Fitting an antibody Fv to a helical face of a Hymenobacter DUF86 protein

This site on the DUF86 domain-containing protein from Hymenobacter posed a problem of mixed chemistry. Its largely helical surface set aromatic and aliphatic side chains among acids, arginines and histidines, so a binder had to cover nonpolar patches without burying charges unpaired. All structures and binding outcomes here were computed, not measured.

Target sequence: MKEGRIDSRQRLLHMLEAIAEVQGFVAGVSRAEFDLDHRTLFACVRGVEILGEAARHVADEIKAQYPEINWRGIVDLRNFVVHQYFAIDNEALWLVIHDHLPVLKPQLERVLQALSV

Starting Fv: VH: EVQLQESGPSLVKPSQTLSLTCSVTGDYIIFSTSSWIRKFPGNKLEYMGYILTDRLTNYHPSLKSRISITRDTSKNQYYLQLNSVTTEDTATYYCARRGLEYWGQGTSVTVSS VL: DIVLTQSPATLSVTPGDSVSLSCRASQSVNESLHWYQQKSHESPRLLIKYASIRGSGIPSRFSGSGSGTDFTLSINSVETEDFGMYFCQQRHLGRWTFGGGTKLEIK

Numbering runs sequentially along each chain rather than by an antibody scheme. Binder residues are marked VH or VL, and unmarked residues are the target's. Each trial mutated the current lead, the best design up to that point.

With VL Y50M in place, the target was predicted to be engaged worse than by the starting design. This CDR-L2 tyrosine had hydrogen-bonded to Arg31 and Glu91 while lying against Arg31 and Trp94. The variant could not be placed reliably, but methionine lacks both the hydroxyl and the ring that probably suited those neighbors.

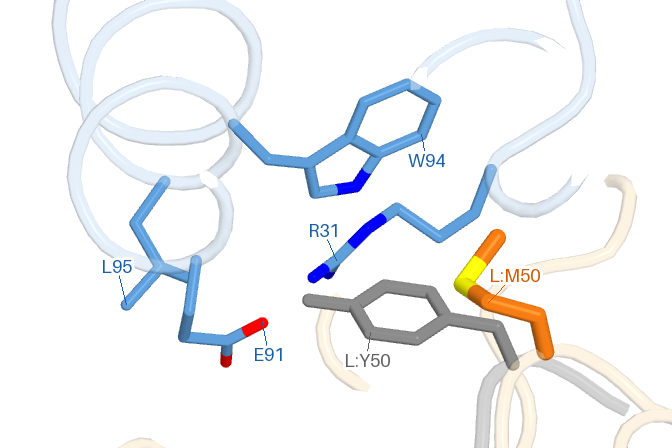
VL Y50M laid onto the earlier pose near Arg31, Glu91 and Trp94, with the old side chain gray, the new one orange and target residues blue. Here and below, any dashes link polar atoms that lie close in one sampled model; the discussion ignores those that don't recur across predictions.

VH L52F, in CDR-H2, gave a binder expected to be less potent than the current lead. Leucine had rested against Phe80. No trustworthy pose emerged for phenylalanine, so I can only suggest that its larger, flat ring fitted the space poorly.

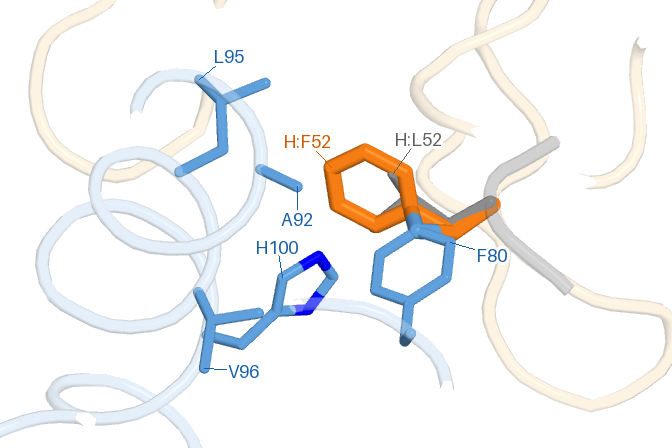
VH L52F with Phe80, Ala92, Leu95 and Val96.

Predicted affinity for the VL E31Y variant went down. The CDR-L1 glutamate had only leaned on Ser30, and the variant's binding mode was uncertain. That modest contact does not explain the decline.

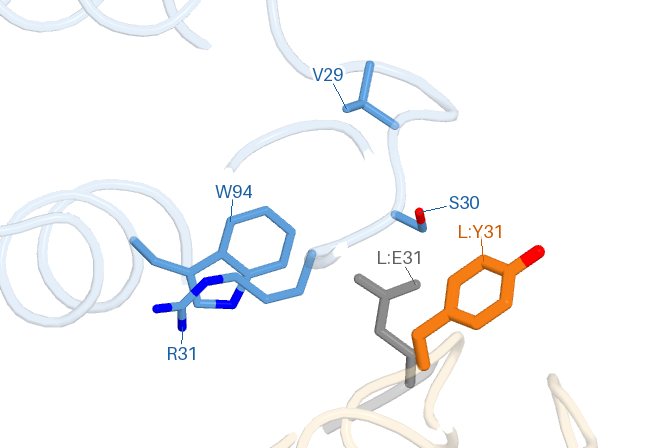
VL E31Y with Ser30, Arg31 and Trp94.

In silico, the affinity of VL W96K declined relative to the current lead. The CDR-L3 tryptophan had covered Leu95 and donated a hydrogen bond to Asp99. Lysine could in principle pair with that acid, but the model settled on no convincing arrangement. The broad ring over Leu95 was probably hard to replace.

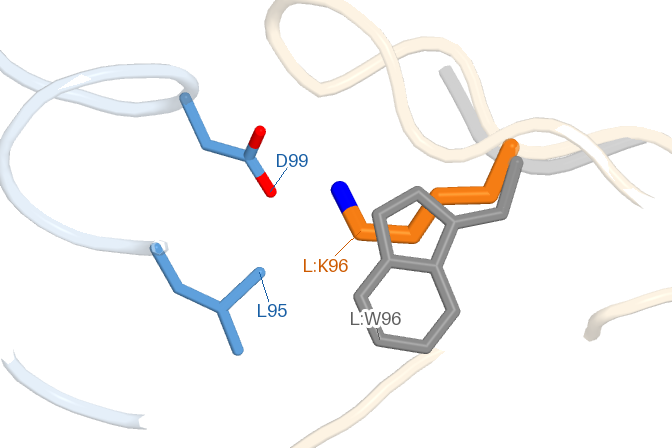
VL W96K laid onto the earlier pose beside Leu95 and Asp99.

Mutated by VL G94L, the binder was predicted to bind much more strongly. Glycine in CDR-L3 had offered only a backbone hydrogen bond to Asp99, whereas leucine nestled against Asp99, His100 and Val103, plausibly filling vacant space. Elsewhere, VH Phe31 gained contact with Asn79 and Phe80 and a backbone hydrogen bond to Gln84. The bonds from VH Ser32 to Asp89 and VL Trp96 to Asp99 were lost, as was VH Thr53's contact with Phe80. This variant became the current lead.

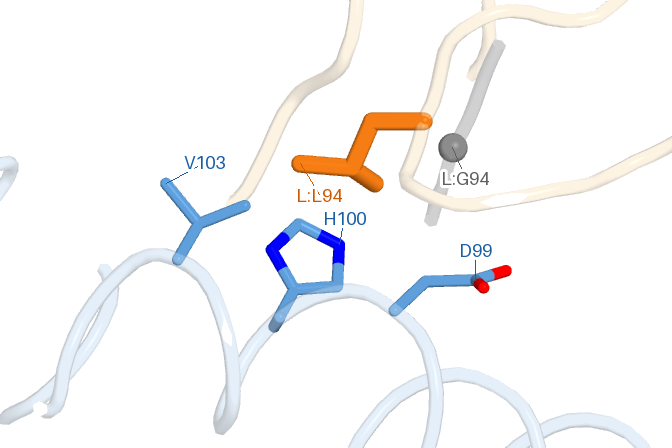
VL G94L with Asp99, His100 and Val103.

VL L94S was a large predicted setback. Serine removed the leucine that had lain across Asp99, His100 and Val103, and the complex lost a well-defined pose. With both glycine and serine trailing leucine, the position appeared to reward nonpolar bulk.

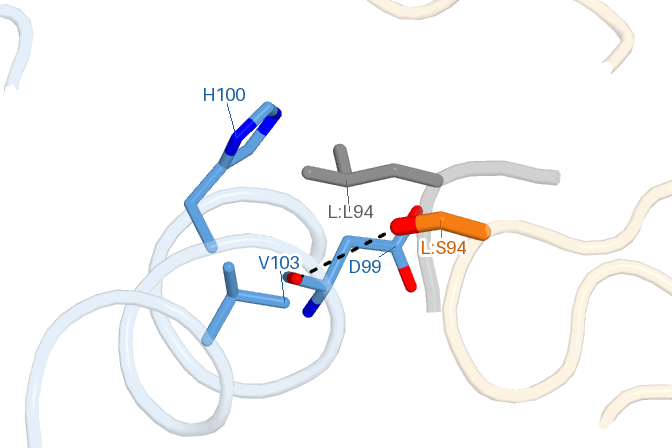
VL L94S with Asp99, His100 and Val103.

With VH R98T in place, modelled engagement was far worse than for the current lead, where this CDR-H3 arginine formed a salt bridge with Asp89. Threonine, short and neutral, merely grazed Glu91. VH Phe31 also let go of Phe80 and Gln84, and VH Leu52 shifted from Ala92 to Phe80. Losing a positive charge beside two acids was the likeliest cause.

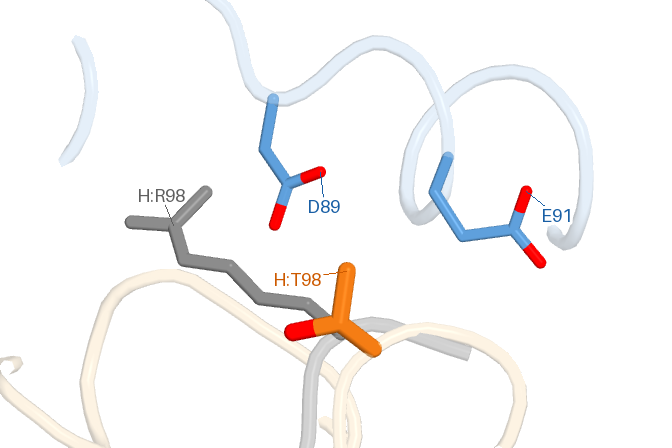
VH R98T with Asp89 and Glu91.

VL L93G, in CDR-L3, was predicted to leave the binder much less potent. Leucine had sat against Pro102 while its backbone hydrogen-bonded to Asp99. No dependable pose was found with glycine, which could in principle keep that bond but offers no side chain to the proline and may have loosened the loop.

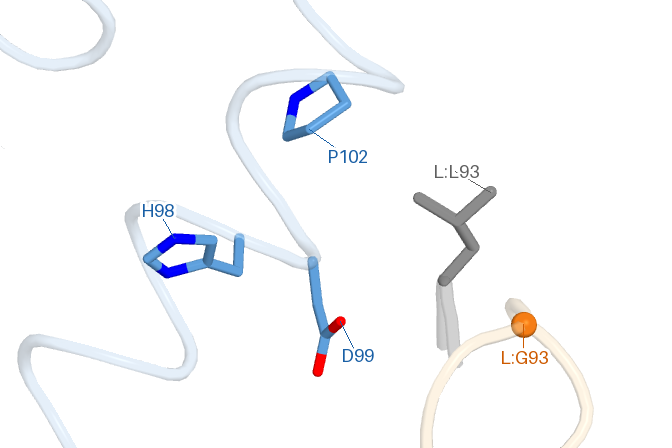
VL L93G laid onto the earlier pose near His98, Asp99 and Pro102.

Predicted affinity for the VH T53K variant fell steeply. In the current lead, this CDR-H2 threonine both touched and hydrogen-bonded to Asp76. Lysine formed no salt bridge with that acid, reaching instead to Phe80 and the backbone of Asn79. VH Leu56 picked up Phe80, while VH Phe31 lost its contacts with Asn79, Phe80 and Gln84. A short hydroxyl side chain seemed better matched to Asp76.

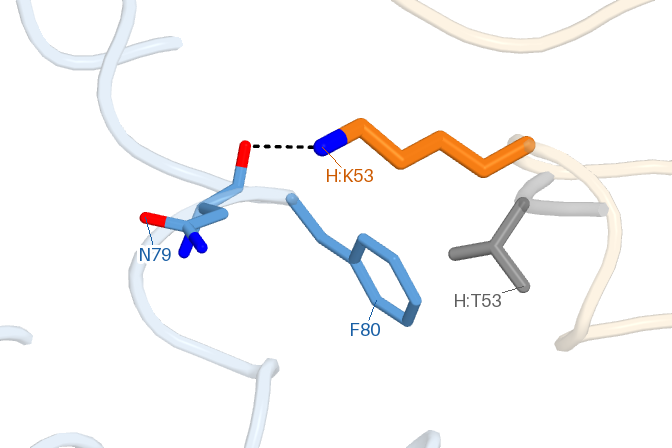
VH T53K with Asn79 and Phe80, the old binder laid onto the new pose.

In silico, VH D54P improved on the current lead's affinity. Both residues only brushed Asp76, so direct contact explained little. Proline may have stiffened CDR-H2, or helped by removing a negative charge near an acid. VH Leu52 and VH Thr53 gained contact with Phe80, and VH Ser32 regained its backbone bond to Asp89. VH Phe31 lost the same contacts as in the previous trial, so that loss alone did not decide the outcome. The proline was carried forward.

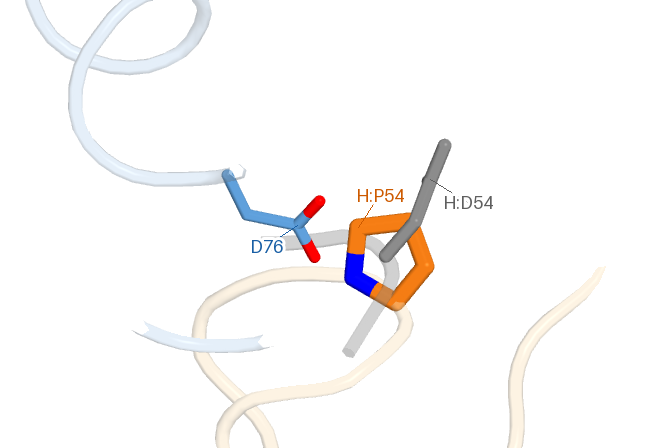
VH D54P beside Asp76.

Mutated by VH R55Y, the binder was expected to bind far less strongly. The CDR-H2 arginine had lain close to the like-charged Arg72, but it also made a salt bridge, a backbone hydrogen bond and close contact with Asp76. Tyrosine kept a backbone bond to Asn70 and hydrogen-bonded to Arg72, yet abandoned Asp76, while VH Leu56 lost Leu77. Pairing with the acid apparently outweighed any repulsion.

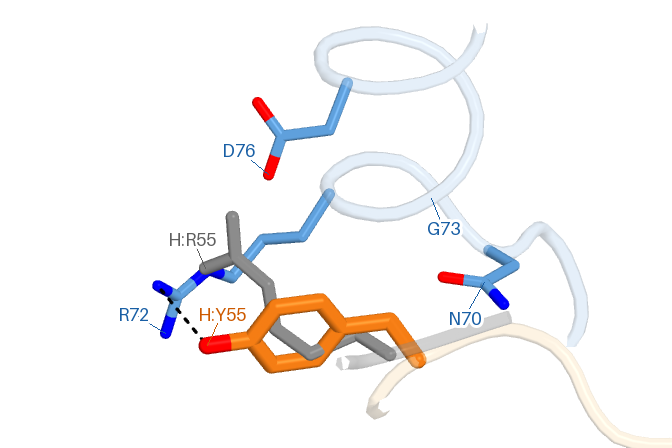
VH R55Y with Asn70, Arg72 and Asp76.

VH Y50V amounted to a severe setback in predicted binding. This CDR-H2 tyrosine had laid its ring on Leu95 and hydrogen-bonded to His100. The variant's pose was unresolved, but valine has no hydroxyl and was presumably too short to do the ring's work.

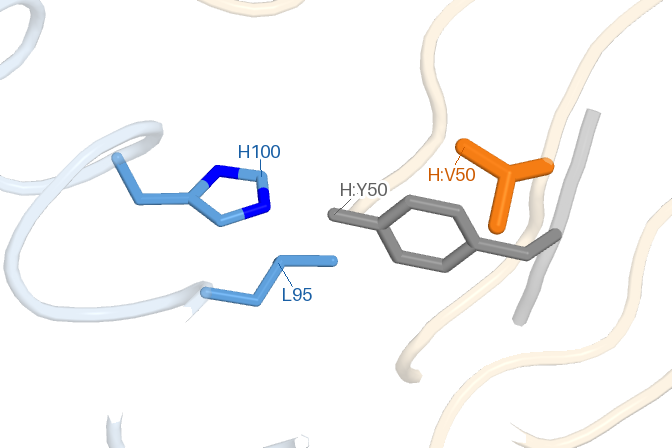
VH Y50V with Leu95 and His100.

With VH I29S in place, the target was predicted to be engaged better than by the current lead. Isoleucine in CDR-H1 had made no consistent contact, whereas serine hydrogen-bonded to Gln84. VH Ile30 also settled against Phe80 and His83, and VH Phe31 reached Leu77, although VH Ser32's backbone bond to Asp89 and VH Leu52's contact with Phe80 disappeared. The small polar residue may have helped the loop seat itself, and this variant took over as the current lead.

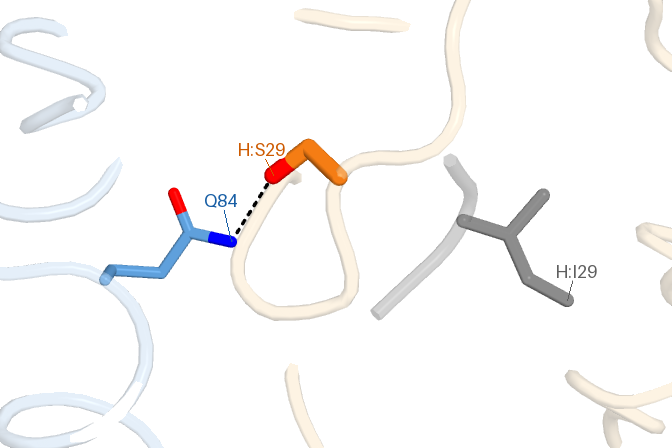
VH I29S with Gln84, the old binder laid onto the new pose.

VH S32D rendered the binder less potent in the model. In the current lead, this CDR-H1 serine still hydrogen-bonded to Asp89, now through its side chain. Aspartate put a like charge there, a probable repulsion that renewed contact between VL Leu94 and Val103 did not offset.

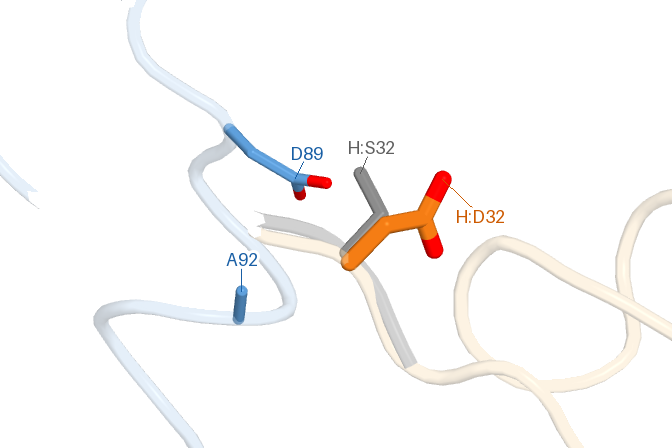
VH S32D with Asp89 and Ala92.

Predicted affinity for the VL N30S variant stayed about the same. Neither residue at this CDR-L1 position held any lasting contact with the target, which fitted the neutral result. VL Leu94 again picked up Val103, but the mutation was not kept.

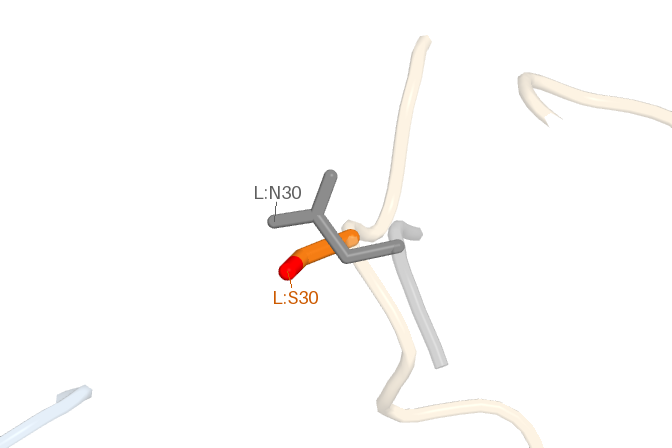
VL N30S, with no target residue close enough to be drawn.

In silico, VH G99V was roughly on par with the current lead. Valine in CDR-H3 pressed against Glu91, which glycine had scarcely reached. VL Lys49 gained a salt bridge to Glu91, VH Phe31 traded Leu77 for Val96, and VL Leu93 met Val103, but VL Tyr50 lost its hydrogen bond to Arg31. Gains and losses may have cancelled, and glycine was retained.

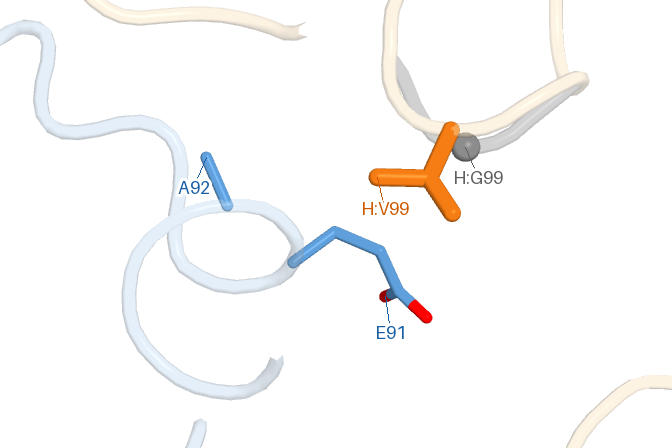
VH G99V with Glu91 and Ala92.

The best design overall thus combined VL G94L, VH D54P and VH I29S. It had a confidently modelled interface and was predicted to bind far better than the starting Fv.

Final Fv: VH: EVQLQESGPSLVKPSQTLSLTCSVTGDYSIFSTSSWIRKFPGNKLEYMGYILTPRLTNYHPSLKSRISITRDTSKNQYYLQLNSVTTEDTATYYCARRGLEYWGQGTSVTVSS VL: DIVLTQSPATLSVTPGDSVSLSCRASQSVNESLHWYQQKSHESPRLLIKYASIRGSGIPSRFSGSGSGTDFTLSINSVETEDFGMYFCQQRHLLRWTFGGGTKLEIK

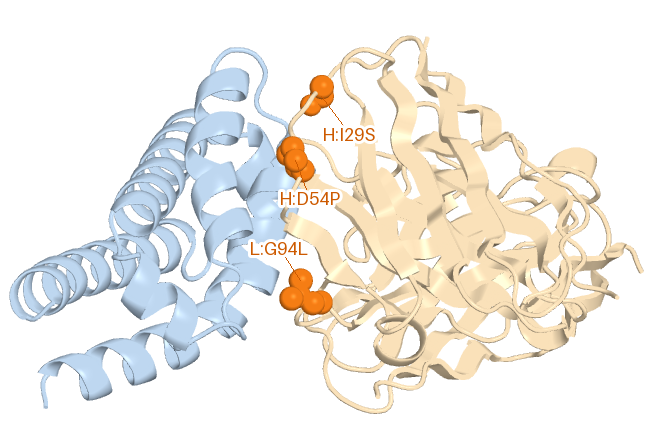
The whole final complex, with the target pale blue, the binder pale orange and side chains that differ from the start as orange spheres.

For this target, the predictions favored substantial, largely nonpolar side chains along the helix bearing Leu95 and His100: leucine at VL 93 against Pro102, leucine at VL 94 against Asp99 and His100, and VL Trp96 and VH Tyr50 over Leu95, the latter also bonding to His100. VL Tyr50 likewise supplied both ring and hydroxyl for Arg31, Glu91 and Trp94. Around Phe80, the final model used VH Ile30, VH Phe31 and VH Pro54, though those first two were never varied, and leucine was preferred to phenylalanine at VH 52.

Among polar positions, the predictions favored small hydroxyl residues at VH 29 for Gln84, VH 32 for Asp89 and VH 53 for Asp76. They favored arginine at VH 55 for Asp76 and at VH 98, although the latter's bridge to Asp89 was not evident in the final model. VL Arg91 also paired with Glu91 but went untested.

The changes to avoid, by these predictions, were shrinking the CDR-L3 leucines, replacing the aromatics at VL 50, VL 96 or VH 50, and putting an acid beside Asp89 or tyrosine at VL 31. Nor was added positive charge a shortcut, since lysine fared poorly at both VH 53 and VL 96 despite the nearby acids.